Substitutions in a nanobody against a corn rootworm mannose receptor-like protein

An arginine projects from one loop of this binding site, offering a positive charge and hydrogen-bond donors beside a stretch of tyrosines and leucines. The target is macrophage mannose receptor 1-like from Diabrotica virgifera virgifera, possibly just one domain of it, and the binder is a 119-residue nanobody. Every structure and every change in binding described here is computed by a predictive model, not measured.

Target sequence: TIEAPTPLRGLRGFDKEKDTIVFEDTIYYIGYAWEGNWLQAMFHCKSLDMDLLSIESKEENDFLSRKLKELLQGREYNFYTSGTRLPYNKWIWMSTGRPVTFTNWKPNEPNNYMDNDETCIEVQYRYETGLRWNDENRETSDNVICEAKITKDCELNSYNNV

Starting nanobody: EVQLLESGGGLVQPGGSLRLSCAASGRTFSNAPLAWFRQAPGKERELVSEITWNGNTKYADSVKGRFTISRDNSKNTLYLQMNSLKPEDTAVYYCNAFANELVFVANYWGQGTLVTVSS

Structure prediction before any mutation:
Amino acid sequence: TIEAPTPLRGLRGFDKEKDTIVFEDTIYYIGYAWEGNWLQAMFHCKSLDMDLLSIESKEENDFLSRKLKELLQGREYNFYTSGTRLPYNKWIWMSTGRPVTFTNWKPNEPNNYMDNDETCIEVQYRYETGLRWNDENRETSDNVICEAKITKDCELNSYNNV
Amino acid sequence: EVQLLESGGGLVQPGGSLRLSCAASGRTFSNAPLAWFRQAPGKERELVSEITWNGNTKYADSVKGRFTISRDNSKNTLYLQMNSLKPEDTAVYYCNAFANELVFVANYWGQGTLVTVSS
Repeated sequence: TIEAPTPLRGLRGFDKEKDTIVFEDTIYYIGYAWEGNWLQAMFHCKSLDMDLLSIESKEENDFLSRKLKELLQGREYNFYTSGTRLPYNKWIWMSTGRPVTFTNWKPNEPNNYMDNDETCIEVQYRYETGLRWNDENRETSDNVICEAKITKDCELNSYNNV
Repeated sequence: EVQLLESGGGLVQPGGSLRLSCAASGRTFSNAPLAWFRQAPGKERELVSEITWNGNTKYADSVKGRFTISRDNSKNTLYLQMNSLKPEDTAVYYCNAFANELVFVANYWGQGTLVTVSS
């Protein structure tokens, strides 16, 4: 077996099993302290060897909503995803190259409000509703959620070294 | 072990002031949002105020203009200055930190400090 990397052992107050968010083989970074526009968000996740969030199922959306409810304690944030219609005016996940098929839009979204070039998908976390989706202008400043695929047990610990 | 320890609560008359402190130990929280919550008898816990790592603040409508949140990262300490206190401010006040190191996240709570505003 491979022991946890040294950075994990030195991180006081964290338990690697309890203090990570993992859905199936995907681990998440909740970047509530980082802000930027959509392109900066894409770059930020890549600089961490991760990808900007894609939500491809109801089960994933509900899981993240539940985990955020536990962690945020009523705090509300908006997070960019990799979803965009920029390439061909069709919603795609830029991080995966796949079309958006599952959706969880807020009522009356996407609306490209007042033709305001709202070409990116953000998720809005609210206590009562969980994660709901909104189209947003790519220059708006938001927080991020990054994701990455993990393989076998030993690779879960590698993200502490980035 | 990570601990958040509140102090500064007590009994005060309406119109009075108190200053709450929350000393954190076991790790630094310089890049984490810190917050005060309160819970009055028979009520749900509610967010009172939050301060981000870069100093941005947020306040519940019921306390705007009367309460001021601040932090001193060199002392790993969170503060709440409460002025013009009202009986409806009576509650147990809790210190909270939402800590994040890349993929690691944890939510920490203090034990609470009682504030009683009585006429």

Numbering runs sequentially along each chain, without an antibody numbering scheme. At the start, the binder's Glu50 in CDR2 and Asn96 in CDR3 hold that arginine, Arg75, while the rest of CDR3 spreads over the target's Tyr32, Leu71, Tyr29 and nearby residues. Each design carries substitutions in the parent sequence, meaning the best binder so far, and is compared with it. The residue being replaced is always the binder's, and the partners it touches are the target's.

1. The first design is L102E+V105L, both in CDR3. Leu102 rests against the target's Tyr29 and Leu48, while Val105 touches Ile21 and Leu71 and makes a backbone hydrogen bond with Asp19. With this pair, the predicted affinity falls sharply. The model finds no reliable placement for the binder, so new contacts cannot be read. A charge beside nonpolar residues may be costly, or leucine may fit poorly at 105.

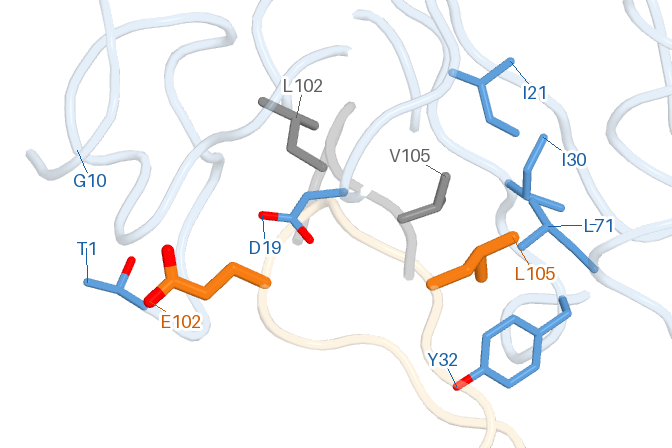
L102E+V105L near the target's Asp19, Ile21 and Leu71, with old side chains in gray, new ones in orange and target residues in blue. Each close-up shows one of several predicted models, with close polar atoms joined by dashes; the description keeps to bonds found in a majority of the models.

2. V103T+F104E alters the middle of CDR3. Val103 contacts the target's Ile27, Tyr29 and Met50, and Phe104 lies among Leu11, Phe14, Lys16, Asp19 and Thr20. The pair yields a binder predicted to grip far less firmly than the parent sequence. Again the complex is too uncertain to inspect. Both substitutions put polar groups where hydrophobic ones were, and the glutamate could also be repelled by Asp19.

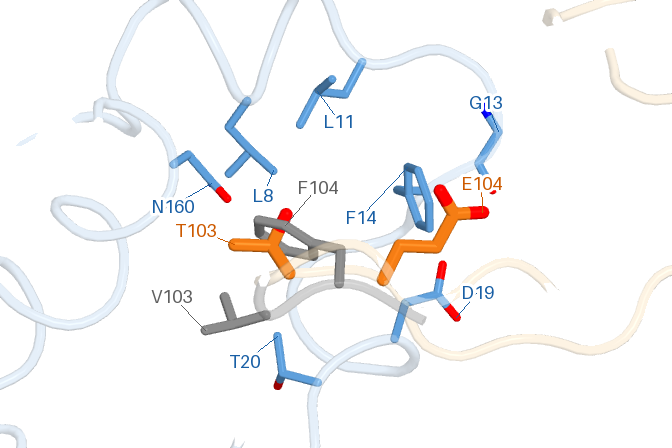
V103T+F104E laid onto the parent's pose, with the target's Leu11, Phe14, Asp19 and Thr20.

3. In F98L+L102I, CDR3's Phe98 starts out against the target's Tyr32, Leu71 and Leu72, with a backbone hydrogen bond to Tyr32, and Leu102 meets Tyr29 and Leu48. The predicted effect on binding is a large improvement, and this becomes the parent sequence. Leu98 keeps Tyr32 and Leu71 and now reaches Arg75, while the backbone bond to Tyr32 comes from the binder's Ala99. Ile102 retains the old partners. A smaller, flexible side chain at 98 may seat the loop better, though neither substitution is tested alone.

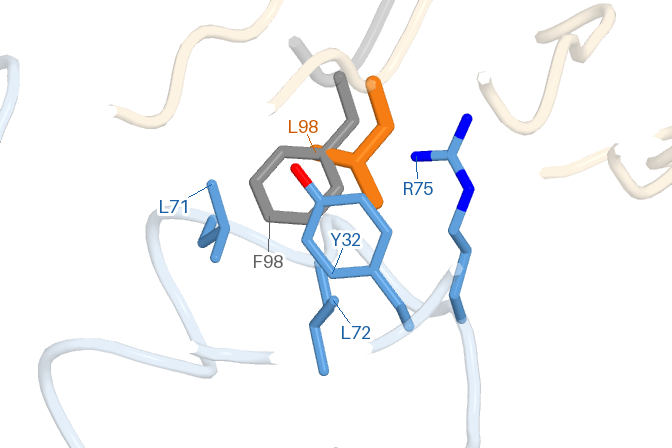
F98L with the target's Tyr32, Leu71, Leu72 and Arg75.

4. V103L+V105P replaces two CDR3 valines. Val103 touches the target's Ile27, Tyr29 and Met50, and Val105 touches Leu71 and bonds to the Asp19 backbone. Introduce these and you get an improvement in predicted binding, so both are carried forward. Leu103 extends to Pro7 and Leu8 as well. Pro105, which has no backbone NH, gives up the Asp19 bond and sits against Tyr32 and Leu71. The binder's Asn100 loses its bonds to Ile30 and Tyr32, so wider nonpolar contact or a stiffer loop presumably outweighs the lost hydrogen bonds.

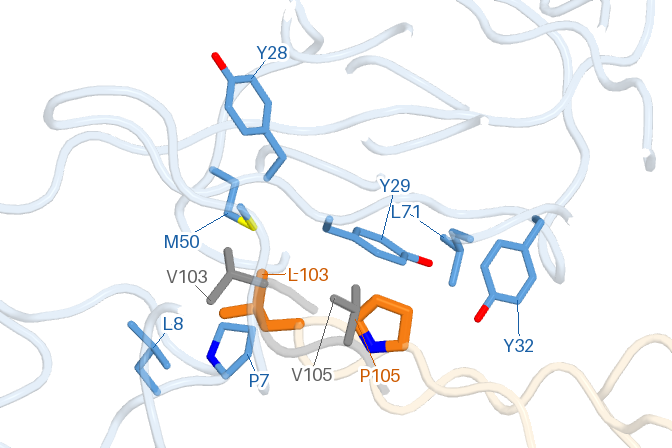
V103L+V105P among the target's Pro7, Leu8, Tyr29, Tyr32, Met50 and Leu71.

5. N54K+A106M changes two peripheral residues. Asn54 in CDR2 only grazes the target's Glu35, and Ala106 in CDR3 is scarcely in contact with Tyr32 and Leu71. With these substitutions, computed affinity drops steeply. Lys54 does form a salt bridge with Glu35, but Met106 finds no lasting partner. The binder's Ile102 loses Tyr29 and Leu48, and its Leu103 loses Met50. An exposed salt bridge may be worth little if CDR3 is disturbed.

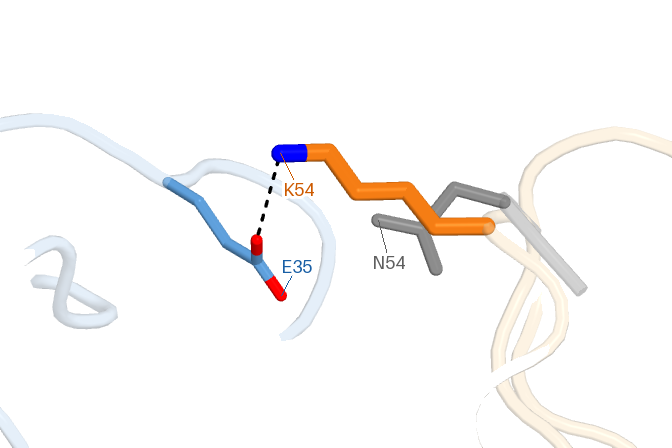
N54K and the target's Glu35.

6. A99E+P105V adds an acid to CDR3 and restores a valine. Ala99 bonds to the target's Tyr32 through its backbone, and Pro105 lies against Tyr32 and Leu71. The resulting binder is expected to grip about as firmly as the parent sequence, which stays in place. Glu99 keeps the backbone bond, which needs no particular side chain. Val105 recovers the Asp19 bond and touches Thr20, Ile21 and Leu71, and the binder's Glu101 gains a salt bridge with Lys18. Valine and proline seem to be comparable options at 105.

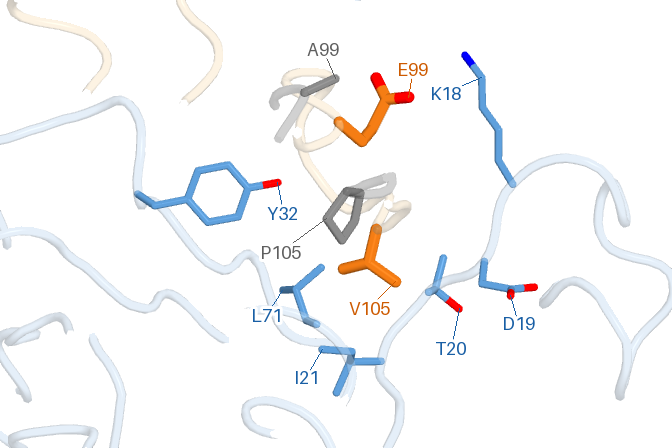
A99E+P105V with the target's Lys18, Asp19, Ile21, Tyr32 and Leu71.

7. L103G+A106N acts on CDR3, where Leu103 spans the target's Pro7, Leu8, Ile27, Tyr29 and Met50, and Ala106 skims Tyr32 and Leu71. The modelled effect on binding is a large reduction. Gly103 makes only a backbone hydrogen bond with Ile21, and Asn106 remains marginal. Leaving the hydrophobic patch uncovered is a likely cost, although the asparagine may contribute.

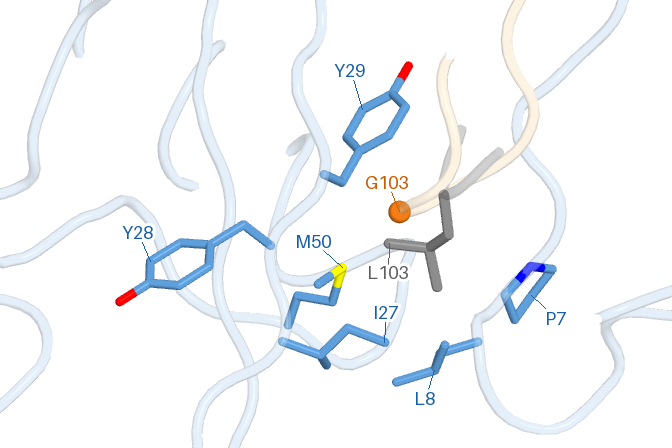
L103G beside the target's Pro7, Leu8, Ile27, Tyr29 and Met50.

8. Next is I102D+F104P in CDR3. Ile102 meets the target's Pro7, Tyr29 and Leu48, while Phe104 covers Leu8, Leu11, Phe14, Asp19 and Thr20. Make these substitutions and predicted binding declines markedly. Asp102 holds no persistent contact, Pro104 reaches only Lys18 and Asp19, and the binder's Leu103 slips off Leu8 and Met50. As in design 1, an acid at 102 may suit this surface poorly, but losing the aromatic ring could matter as much.

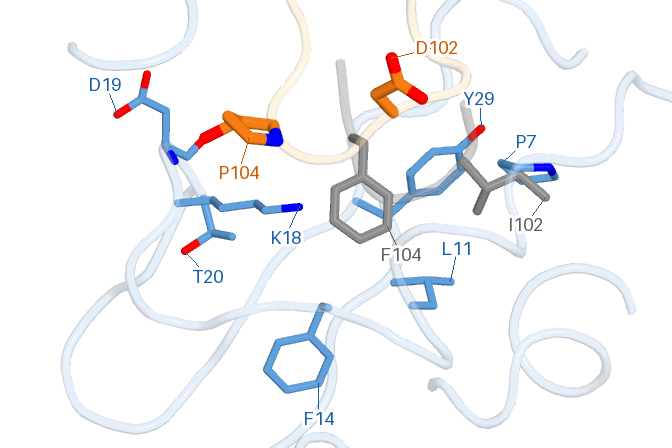
I102D+F104P near the target's Pro7, Leu11, Phe14, Lys18, Asp19 and Tyr29.

9. N96Y+I102W brings two aromatics into CDR3. Asn96 hydrogen-bonds to the target's Arg75, and Ile102 touches Pro7, Tyr29 and Leu48. With both in place, predicted affinity falls a long way. Tyr96 leans on Arg75 and bonds to the Leu71 backbone, while Trp102 meets Pro5, Tyr29 and Met50. The binder's Glu50 loses a hydrogen bond to Tyr77, and its Leu98 leaves Arg75. The added bulk probably upsets the arrangement around the arginine.

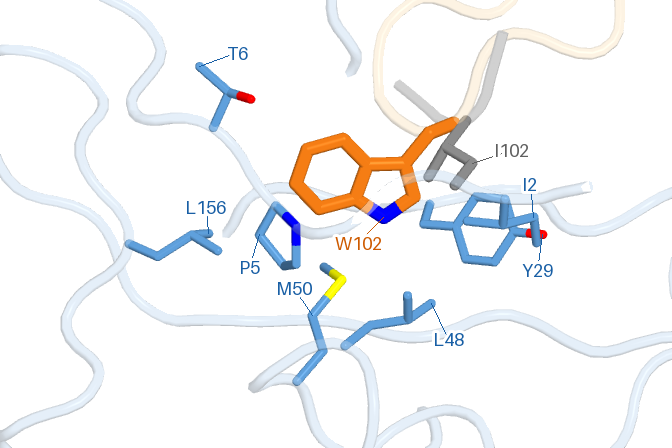
I102W with the target's Pro5, Tyr29, Leu48 and Met50.

10. In N100H+I102A, CDR3's Asn100 begins against the target's Tyr32 and Ala33, and Ile102 against Pro7, Tyr29 and Leu48. This yields a binder predicted to hold on about as firmly as the parent sequence, and it is not adopted. His100 contacts Tyr29 and Tyr32 and bonds to the Ile30 backbone, while Ala102 makes only faint contacts. Either the histidine compensates, or the side chain at 102 contributes little.

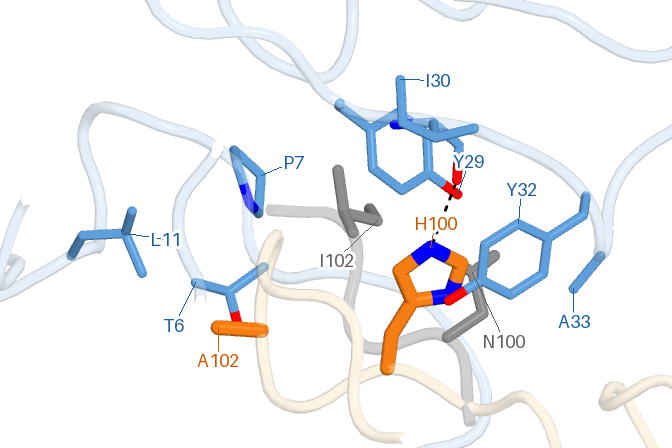
N100H+I102A with the target's Pro7, Tyr29, Ile30, Tyr32 and Ala33.

11. L98W+N107F enlarges two CDR3 residues. Leu98 fits among the target's Tyr32, Leu71 and Arg75, and Asn107 hydrogen-bonds to the Leu71 backbone. The effect on computed binding is a severe reduction, with no trustworthy structure for the complex. Tryptophan may be too large for that space, and a phenylalanine side chain cannot replace the asparagine's hydrogen bond.

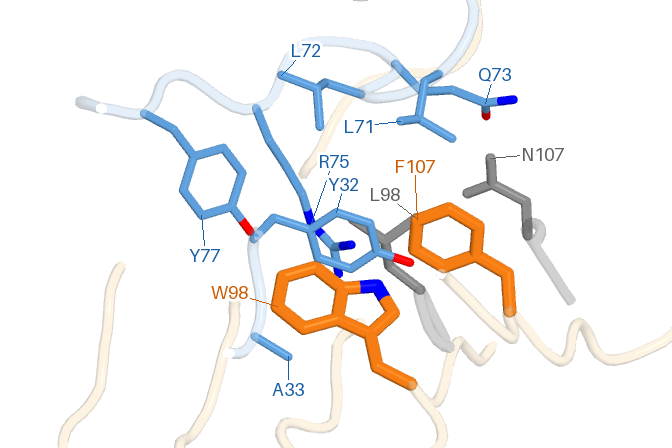
L98W+N107F around the target's Tyr32, Leu71, Leu72 and Arg75.

12. P33A+P105Q removes two prolines. Pro33 in CDR1 touches the target's Tyr32, and Pro105 in CDR3 touches Tyr32 and Leu71. Introduce the pair and you get a steep decline in predicted binding. Ala33 in the binder keeps its contact. Gln105 bonds to the backbones of Asp19 and Ile30 and reaches Tyr29, but the binder's Leu103 loses Tyr29 and Met50, and its Phe104 loses Thr20. The longer side chain may displace its neighbours.

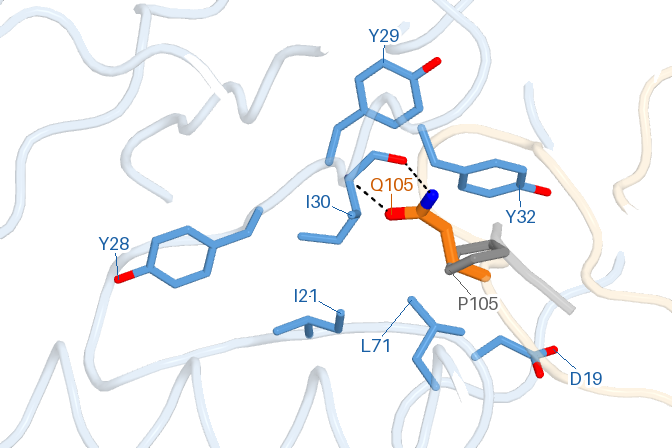
P105Q among the target's Asp19, Tyr29, Ile30, Tyr32 and Leu71.

13. P33N+I102G replaces CDR1's Pro33, which rests on the target's Tyr32, and CDR3's Ile102, which meets Pro7, Tyr29 and Leu48. With these substitutions, predicted affinity rises, giving a new parent sequence. Asn33 hydrogen-bonds to the Tyr32 backbone and to Tyr77, and its own backbone bonds to Arg75. The binder's Asn100 also gains a bond to Tyr32. Gly102 has no stable partner, and the binder's Leu103 lets go of Ile27 and Met50. The polar network is a plausible source of the gain, though glycine could also help the loop turn.

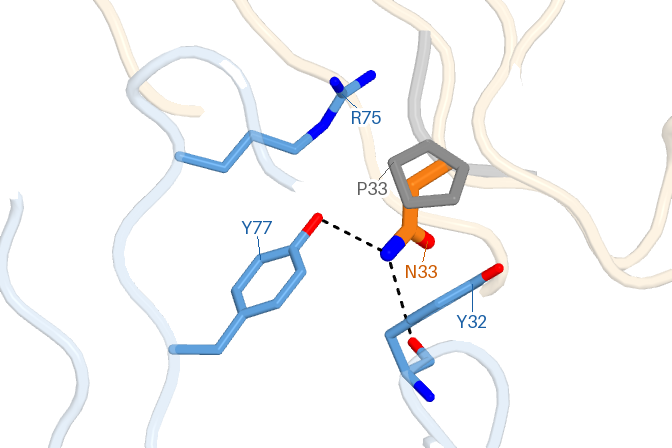
P33N with the target's Tyr32, Arg75 and Tyr77.

14. N100V+N107W exchanges two CDR3 asparagines. Asn100 lies against the target's Tyr32 and hydrogen-bonds to it, and Asn107 bonds to the Leu71 backbone. The design is predicted to grip much less firmly than the parent sequence. The binder shifts on the target, with Val100 just brushing Tyr32 and Ala33 and Trp107 lying against Gly13. The binder's Leu98 loses Leu71, and its framework Leu47 loses Arg75. The two hydrogen bonds may have helped fix the orientation.

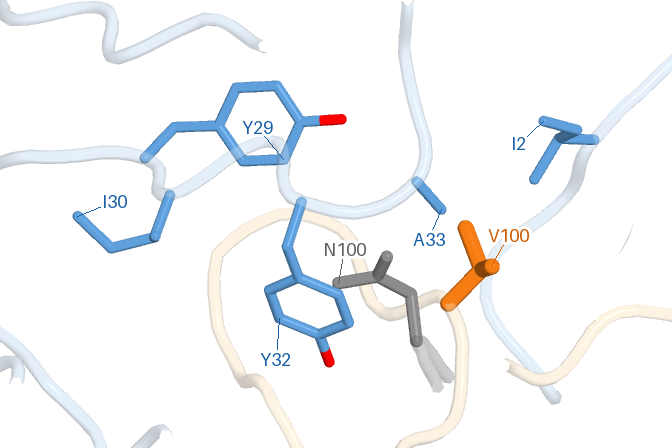
N100V near the target's Tyr29, Ile30, Tyr32 and Ala33.

15. In E50G+A99M, CDR2's Glu50 starts with a salt bridge to the target's Arg75 and a hydrogen bond to Tyr77, and CDR3's Ala99 with a backbone bond to Tyr32. The predicted effect on binding is a large reduction. Met99 preserves its bond, but Gly50 no longer engages the target and the binder's Leu47 loses Arg75. A new salt bridge from the binder's Lys58 to Glu76 does not make up the difference. Since position 99 accepted glutamate earlier, removing the arginine's charge partner is the likelier cause.

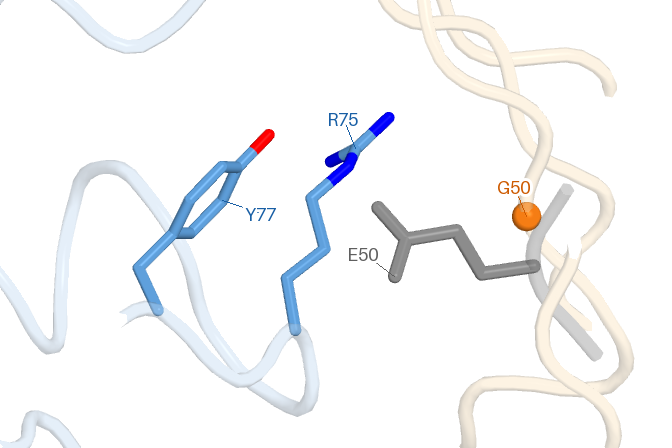
E50G with the target's Arg75 and Tyr77.

The best overall is design 13, which differs from the start by P33N+F98L+L102G+V103L+V105P. It is predicted to bind far better than the starting nanobody, and its interface is modelled with confidence.

Final nanobody: EVQLLESGGGLVQPGGSLRLSCAASGRTFSNANLAWFRQAPGKERELVSEITWNGNTKYADSVKGRFTISRDNSKNTLYLQMNSLKPEDTAVYYCNALANEGLFPANYWGQGTLVTVSS

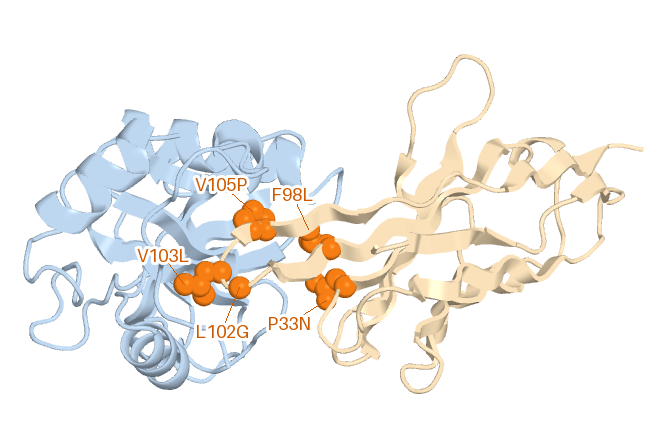
The whole final complex, with the target in pale blue, the binder in pale orange and side chains that differ from the start as orange spheres.

For this target, the predictions favor compact polar partners around Arg75, Tyr77 and Tyr32: an acid at binder position 50 and asparagines at 33 and 96. They favor leucine at 98, between the target's Tyr32, Leu71 and Arg75, and hydrogen-bonding side chains at 100 and 107. Further along CDR3, they favor leucine at 103 against the target's Tyr29, phenylalanine kept at 104, and proline or valine at 105 against Leu71. Binder position 99 works through its backbone, and 102 can do without a side chain.

The features to avoid are large aromatics at 96, 98, 102 or 107, acids at 102 or 104, a small or polar residue at 103, longer side chains at 105 or 106, and loss of the acid at 50. Because every design pairs two substitutions, these position-by-position preferences remain inferences.